# Substitutions in a minibinder against a blue copper domain protein

The target is a blue (type 1) copper domain-containing protein from Alphaproteobacteria.

Target sequence: MTLNFTRRHTLMSAAAALLLLAGRADAHDMTAMQTAQAAAAPVVANAVKIDNFSFQPAAIVVKPGTTVTWTNADDIPHTVTEADRTFKSPPLDTDDKWSHTFTEPGEYHYFCSLHSKMVGTVIVKP

Starting binder: DEEIEEFTREQYRPYRERYREFRRRNRPSPEERLEFRFRFRMELNRRLYREFGPRPYVLYYYYLFIPRYLRYLRRRQ

Structure prediction before any mutation:
């Protein structure tokens, strides 16, 4: 049973505002993601550095079963959040690492949920 | 909160340049690097609060950084 009155209204209002921003951010992020991918060719790698509000490399190619590790080099927290939320890191503080193992082929577009214009891609090819 | 995200990026850019120069010229110890980081984080929090007030994004930075800063200060005593 949820606390239906005050907390529910507050949470729903915050979630609604976040969803509206995410909706506009999604359309804007798709454009930014497409632009970022066109500017940088995918690289075979299993490590991504988060530096200067960017994912480096911005696009990587891996085989199924590969574990990819992100390391935050910024003095600002960042996250690794897949566009459809199939994976999501906690906030990564300076020097924090986070890993995810990719088992299914596909293209995984992700972003920083704290800085929605920070985008990256993991391409999983058999 | 795109305006807060962009403001944060704009505050970070000159800090990043100052930090890189600080590291290059001074070759600071891990302690000195940590002090430089906390100084920036406190200033960033102050500017975010002044500019935007107590929005959730701004309060998140306070919530994240204050316990780490207090722990750092205690160790220096």
């Amino acid at each position: 049973m949820t606390l239906n009155f005050t907390r529910r209204h507050t949470l729903m209002s915050a979630a609604a505002a976040l969803l509206l921003l995410a909706g506009r951010a999604d359309a804007h992020d798709m454009t930014a993601m497409q632009t970022a991918q066109a500017a940088a060719a995918p690289v075979v790698a299993n490590a991504v550095k988060i530096d200067n509000f960017s994912f480096q490399p911005a696009a990587i190619v891996v085989k199924p079963g590969t574990t990819v590790t992100w390391t935050n080099a910024d003095d600002i927290p960042h996250t690794v959040t897949e566009a459809d939320r199939t994976f999501k890191s906690p906030p990564l503080d300076t020097d924090d690492k986070w890993s995810h193992t990719f088992t299914e082929p596909g293209e995984y577009h992700y972003f920083c949920s704290l800085h929605s214009k920070m985008v990256g891609t993991v391409i999983v090819k058999p | 909160d795109e305006e807060i995200e962009e403001f944060t990026r704009e505050q970070y850019r000159p800090y990043r340049e100052r930090y890189r120069e600080f590291r290059r010229r001074n070759r600071p110890s891990p302690e000195e690097r940590l002090e430089f980081r906390f100084r920036f984080r406190m200033e960033l929090n102050r500017r975010l609060y002044r500019e935007f007030g107590p929005r959730p994004y701004v309060l998140y930075y306070y919530y994240l950084f204050i316990p780490r800063y207090l722990r750092y200060l205690r160790r220096r005593q």

All structures and effects on binding are computed by a model, not measured.

## Round 1: Arg9 to Leu, Tyr12 to His, Arg16 to Asp

With these substitutions in the binder's first helix, predicted binding is far weaker. The model cannot place the variant reliably. In the starting design, Arg9 and Tyr12 lie against target Phe53, Tyr12 hydrogen-bonds to target Asp74 and the Asp75 backbone, and Arg16 pairs with target Asp51. Asp16 could turn that last attraction into repulsion, though its share of the loss is unknown.

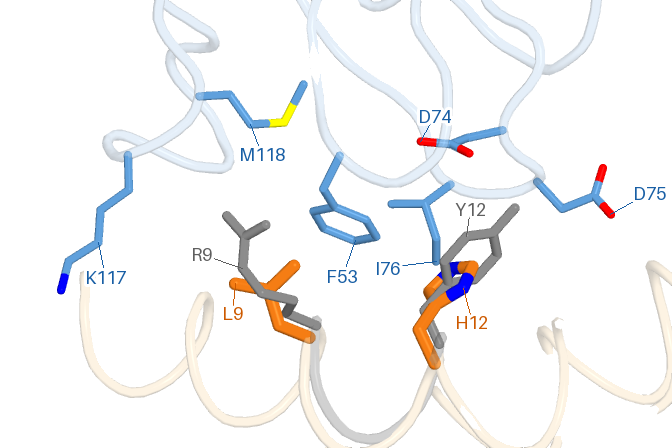
Tyr12 to His and Arg9 to Leu near target Phe53, Asp74, Asp75 and Ile76, with old side chains gray, new ones orange and target residues blue. These views use one predicted model apiece and draw its polar contacts as dashes; a bond that most other predictions lack is treated as absent in the text.

## Round 2: Arg9 to Phe

Alone, this substitution ranks far below the incumbent, still the starting design. No dependable pose emerges. An aromatic ring might seem a natural partner for target Phe53, but arginine's flexible, flat-tipped side chain may fit beside it more easily.

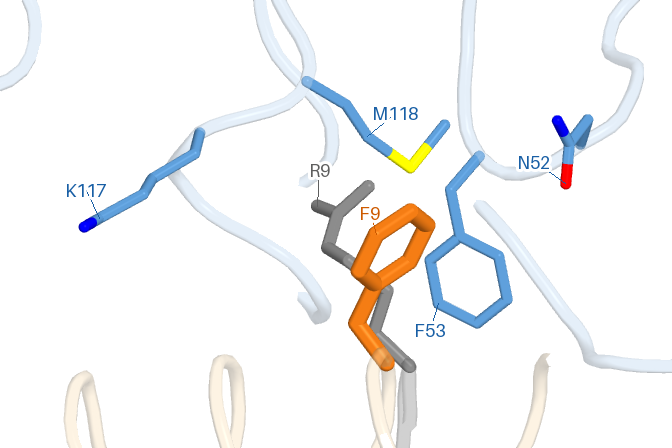
Arg9 to Phe beside target Asn52, Phe53, Lys117 and Met118.

## Round 3: Glu2 to Arg, Glu5 to Lys, Phe40 to Leu

The model finds this variant much less likely to bind. On the first helix, Arg2 loses Glu2's faint contact with target Lys117, while Lys5 keeps target Leu114 but gives up His115 and Ser116. On the second, Leu40 no longer reaches target Ile76, and the binder shifts. Added positive charge near target Lys117 and lost packing are both plausible causes.

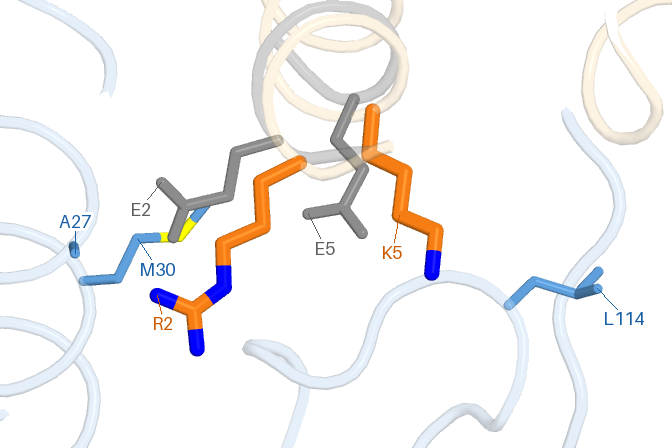
Glu5 to Lys and Glu2 to Arg, with target Ala27, Met30 and Leu114.

## Round 4: Asp1 to Trp

Tryptophan at the binder's N-terminus ranks lower. Neither residue makes a lasting contact with the target. Elsewhere, binder Phe65 leaves target Pro77, while Leu64 gains target Pro91 and Arg68 pairs with target Asp96. These mixed changes do not explain the decline.

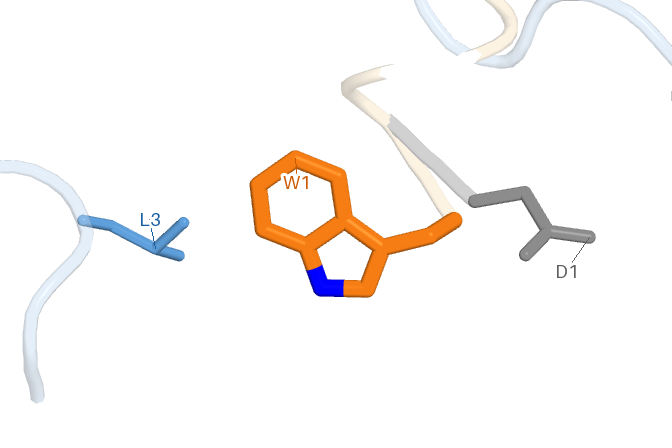
Asp1 to Trp, with target Leu3.

## Round 5: Glu5 to Tyr

Predicted binding falls sharply. Glu5 rests on target Leu114 and His115 and hydrogen-bonds to Ser116. Tyrosine instead lies against target Phe53, His115 and Lys117, in a shifted pose. The new packing apparently does not compensate for putting a bulky, neutral ring where an acid was.

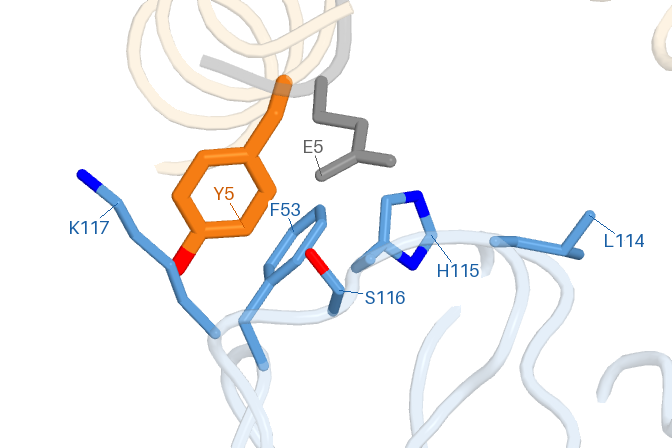
Glu5 to Tyr among target Phe53, Leu114, His115, Ser116 and Lys117.

## Round 6: Glu5 to Tyr, Arg41 to Asn, Leu44 to Trp

This combination also ranks far lower, and its placement is uncertain. On the second helix, Asn41 lacks the charge for Arg41's salt bridge to target Asp93, and Trp44 adds bulk where leucine just grazes target Ile76. Since Tyr5 is costly by itself, the round says little about the other two.

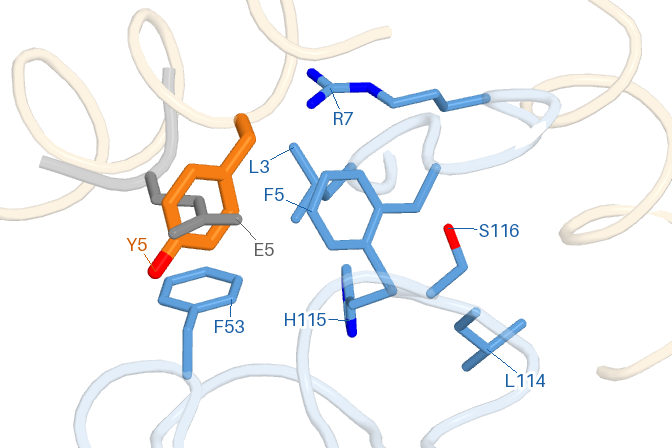
Glu5 to Tyr, with target residues including Phe53, Leu114, His115 and Ser116.

## Round 7: Tyr12 to Ile

By the model, the binder becomes much less likely to bind. Isoleucine keeps the hydrophobic contacts with target Phe53 and Ile76 but cannot hydrogen-bond to Asp74 or the Asp75 backbone. The pose moves, and binder Tyr15 loses its hydrogen bond to target Asp75. Hydrophobic packing alone seems insufficient here.

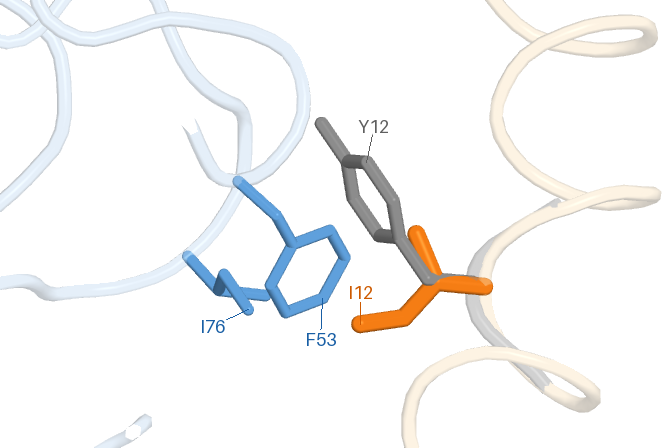
Tyr12 to Ile against target Phe53 and Ile76.

## Round 8: Phe40 to Tyr, Leu64 to Glu, Phe65 to Leu

The incumbent ranks far above this variant. The model settles on no clear complex. Phe40 normally covers target Ile76, while Leu64 and Phe65, on the third helix, cover target Pro77. A hydroxyl and a carboxylate may be poorly tolerated over this nonpolar patch, but no substitution is tested separately.

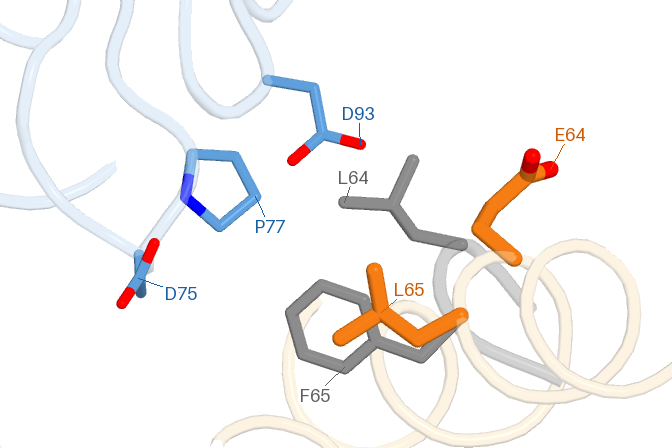
Phe65 to Leu and Leu64 to Glu near target Asp75, Pro77 and Asp93.

## Round 9: Asp1 to Ile, Arg9 to Ile, Tyr15 to Arg

Predicted binding is much weaker, with no trustworthy pose. Asp1 has no stable target partner, but Arg9 meets target Phe53, and Tyr15, further along the first helix, packs and hydrogen-bonds against target Asp75. Arg15 could in principle pair with that acid, yet any benefit is hidden in a variant that again removes Arg9.

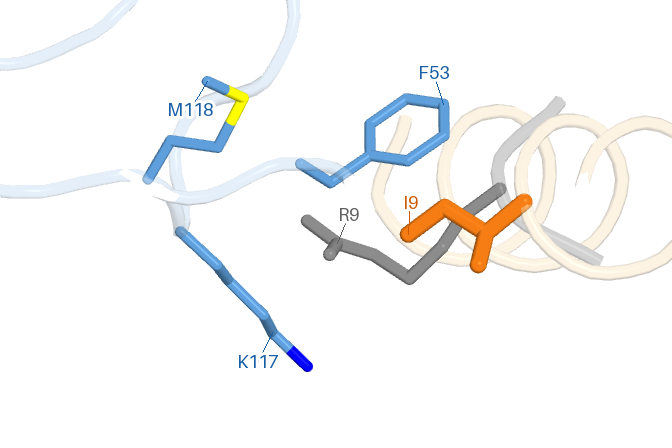
Arg9 to Ile near target Phe53, Lys117 and Met118.

## Round 10: Tyr12 to Arg

Arginine here ranks far lower. Its contacts look attractive: it keeps target Phe53 and Ile76, forms salt bridges with Asp74 and Asp75, and hydrogen-bonds to Asn52. However, binder Tyr15 loses its hydrogen bond to target Asp75 and Arg37 stops packing there, as in round 7. Tyrosine's rigid ring may help seat its neighbours in a way that charge pairing cannot.

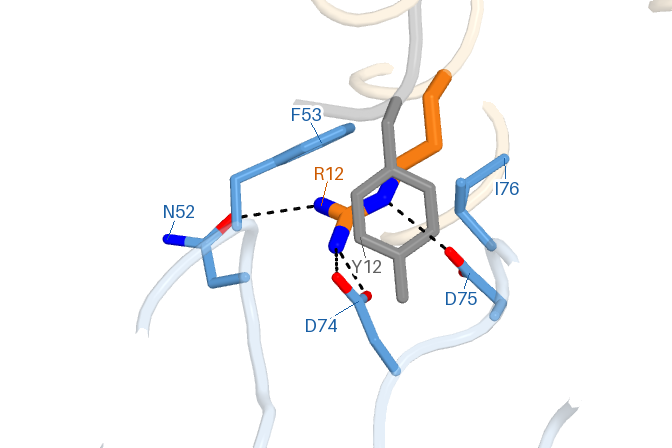
Tyr12 to Arg among target Asn52, Phe53, Asp74, Asp75 and Ile76.

## Round 11: Glu5 to Trp, Leu44 to Lys, Leu64 to Phe

The model rates this variant much less likely to bind and cannot dock it convincingly. Trp5 puts another large ring by target His115, Lys44 brings charge near target Ile76, and Phe64 enlarges a side chain resting on target Pro77. The result agrees with round 5, although any of the three could contribute.

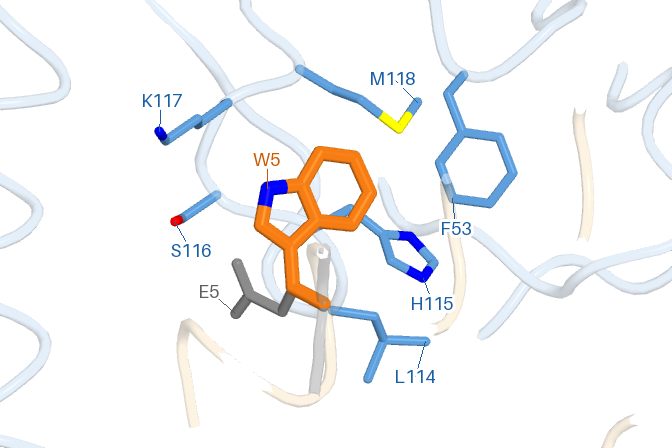
Glu5 to Trp, with target residues including Phe53, Leu114, His115 and Ser116.

## Round 12: Asp1 to Ile, Tyr12 to Val, Phe40 to Leu

The ranking drops steeply, and the pose is unresolved. The N-terminal change removes no steady contact, but the others shrink both aromatic residues that meet target Ile76. Like isoleucine, Val12 has no hydroxyl to offer the target's Asp74 loop, which may be enough to account for the loss.

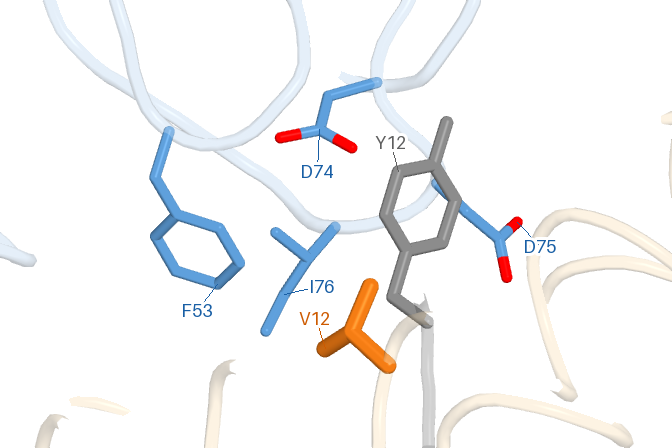
Tyr12 to Val near target Phe53, Asp74, Asp75 and Ile76.

## Round 13: Glu5 to Asp, Arg13 to Gln, Arg68 to Phe

Predicted binding is stronger, and this variant becomes the incumbent. Asp5 stays against target His115 but loses Leu114 and the hydrogen bonds to Ser116. Gln13, on the first helix, hydrogen-bonds to target Asn52, where arginine had no regular partner. On the third helix, Phe68 gives up the salt bridge to target Asp93 and only brushes it.

The new hydrogen bond may help, but the gain belongs to the set. The lost contacts are dispensable in this setting, so earlier losses at position 5 may reflect size or charge more than the bonds to target Ser116.

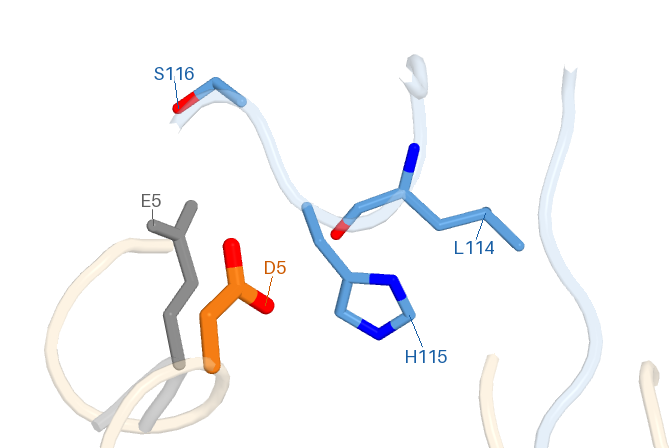
Glu5 to Asp beside target Leu114, His115 and Ser116.

## Round 14: Gln13 to Phe, Tyr15 to Ala, Arg33 to Ser

Against the new incumbent, this variant ranks far lower. It has no well-defined pose. Phe13 cannot keep the hydrogen bond to target Asn52, and target Asp75 loses both Tyr15's hydroxyl and the charge of Arg33, on the second helix. Stripping these polar partners together probably undermines recognition of the loops.

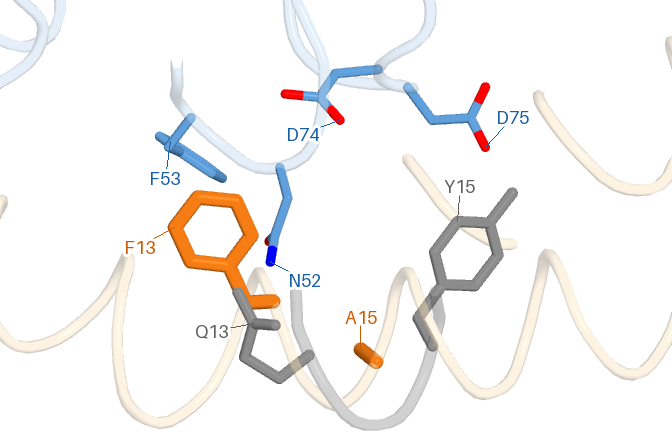
Gln13 to Phe and Tyr15 to Ala near target Asn52, Phe53, Asp74 and Asp75.

## Round 15: Tyr60 to Ile

The model finds this third-helix variant more likely to bind, and it takes over as incumbent. Tyr60 presses against target Leu114, whereas isoleucine hardly reaches it. The binder shifts: Leu64 regains target Pro77, lost in round 13, and Tyr57 loses its hydrogen bond to the target's Leu114 backbone. The smaller side chain may let the helix settle more comfortably.

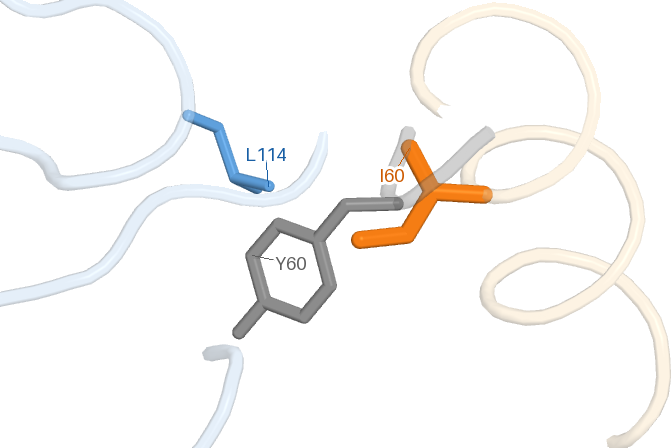
Tyr60 to Ile next to target Leu114.

## Round 16: Phe7 to Thr, Arg37 to Gln, Glu43 to Met

These substitutions weaken predicted binding greatly and leave the pose in doubt. Arg37, on the second helix, lies across target Asp75 and Thr94 and forms a salt bridge with Asp75, which neutral glutamine cannot do. Phe7 and Glu43 have no consistent target contacts, though changing them could affect the binder's own fold.

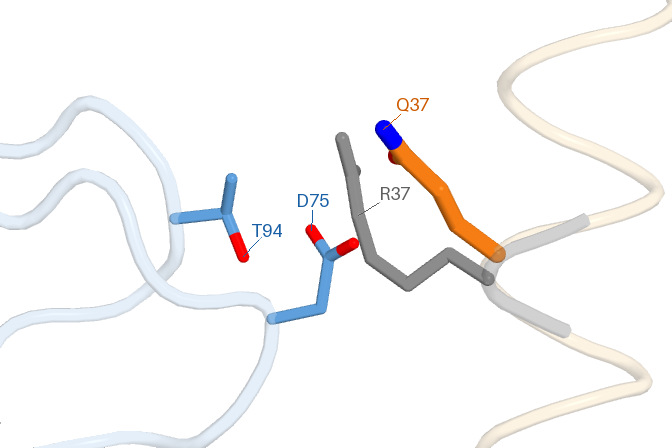
Arg37 to Gln near target Asp75 and Thr94.

## Round 17: Arg47 to Tyr

This second-helix substitution ranks far below the incumbent. Neither side chain engages the target steadily. The pose shifts, bringing binder Phe68 onto target Pro77 and Asp93 and pairing Arg71 with target Asp96. The contacts offer no explanation for the drop.

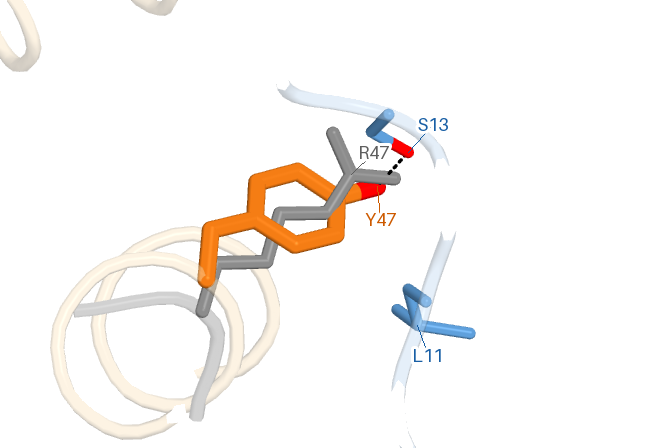
Arg47 to Tyr, with target Leu11 and Ser13.

## Round 18: Asp5 to Trp, Tyr12 to Lys, Glu51 to Trp

Binding is much less likely, by the model, and no reliable arrangement appears. Trp5 replaces the small acid at target His115, and Lys12 removes the ring that spans target Phe53 and Ile76. Both resemble substitutions that were costly alone. Binder Glu51, on the second helix, has no regular target contact to lose.

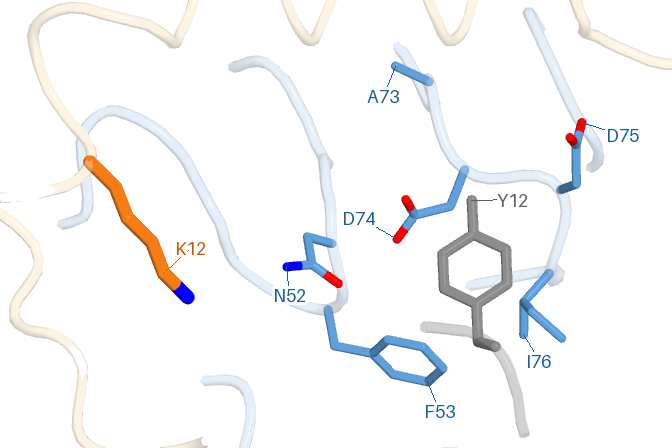
Tyr12 to Lys, with target residues including Phe53, Asp74, Asp75 and Ile76.

## Round 19: Arg20 to Glu, Glu21 to Arg, Tyr57 to Lys

The variant ranks higher and replaces the incumbent. The swapped charges on the first helix make no steady target contact. On the third, Lys57 hydrogen-bonds to the target's Leu114 backbone, which Tyr57 now only skims; a flexible donor may reach it more readily.

In the shifted pose, binder Arg33 pairs with target Asp75, Arg37 takes over the hydrogen bond to target Thr94 from Arg41, and Arg41 meets target Pro77 as Phe65 leaves it. No substitution can be credited individually.

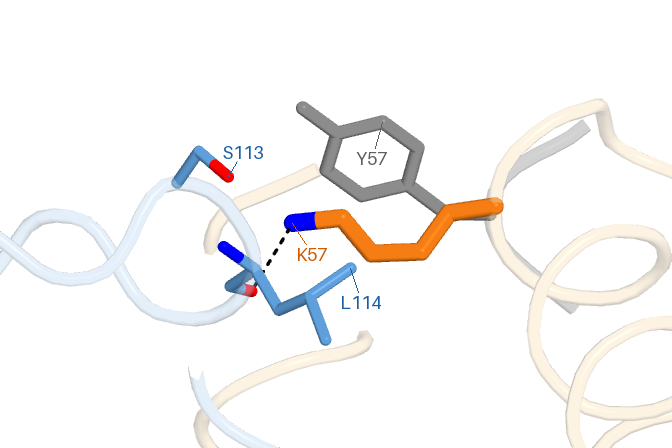
Tyr57 to Lys beside target Ser113 and Leu114.

## The resulting design

The round 19 design is the best overall. It carries the substitutions of rounds 13, 15 and 19, ranks far above the start and has a confidently modelled interface.

Final binder: DEEIDEFTREQYQPYRERYERFRRRNRPSPEERLEFRFRFRMELNRRLYREFGPRPKVLIYYYLFIPFYLRYLRRRQ

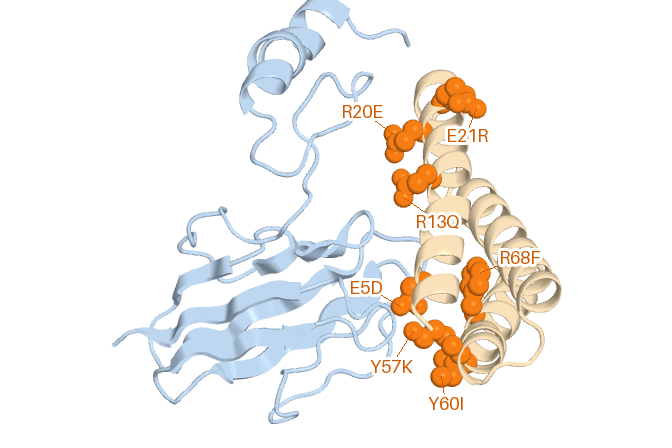
The whole final complex, with the target pale blue, the binder pale orange and side chains that differ from the start as orange spheres.

## What this target wants from a binder

The predictions favor keeping Tyr12, whose ring spans target Phe53 and Ile76 while it hydrogen-bonds to the Asp74–Asp75 loop, and Arg9 beside target Phe53. Single substitutions support both. They also favor a small acid at position 5, against target His115, and isoleucine over tyrosine at position 60, near target Leu114.

Other preferences rest on grouped substitutions and the modelled contacts. The target's acids are met by hydrogen-bond donors and positive charge: Tyr15, Arg33 and Arg37 at Asp75, Arg37 and Arg41 at Asp93, and Arg16 at Asp51. Binder Glu2 pairs with target Lys117. Gln13, Lys57 and Tyr61 hydrogen-bond to target Asn52, the Leu114 backbone and His115, respectively. Nonpolar cover comes from Phe40 on target Ile76 and Leu64 on target Pro77, Pro91 and Leu114.

The predictions argue against bulky rings at position 5, hydrophobic replacements for Arg9, and trading Tyr12 for an aliphatic or basic residue, even one that adds salt bridges. Positions away from the interface also need care, since aromatic residues at binder positions 1 and 47 weaken predicted binding without any steady contact with the target.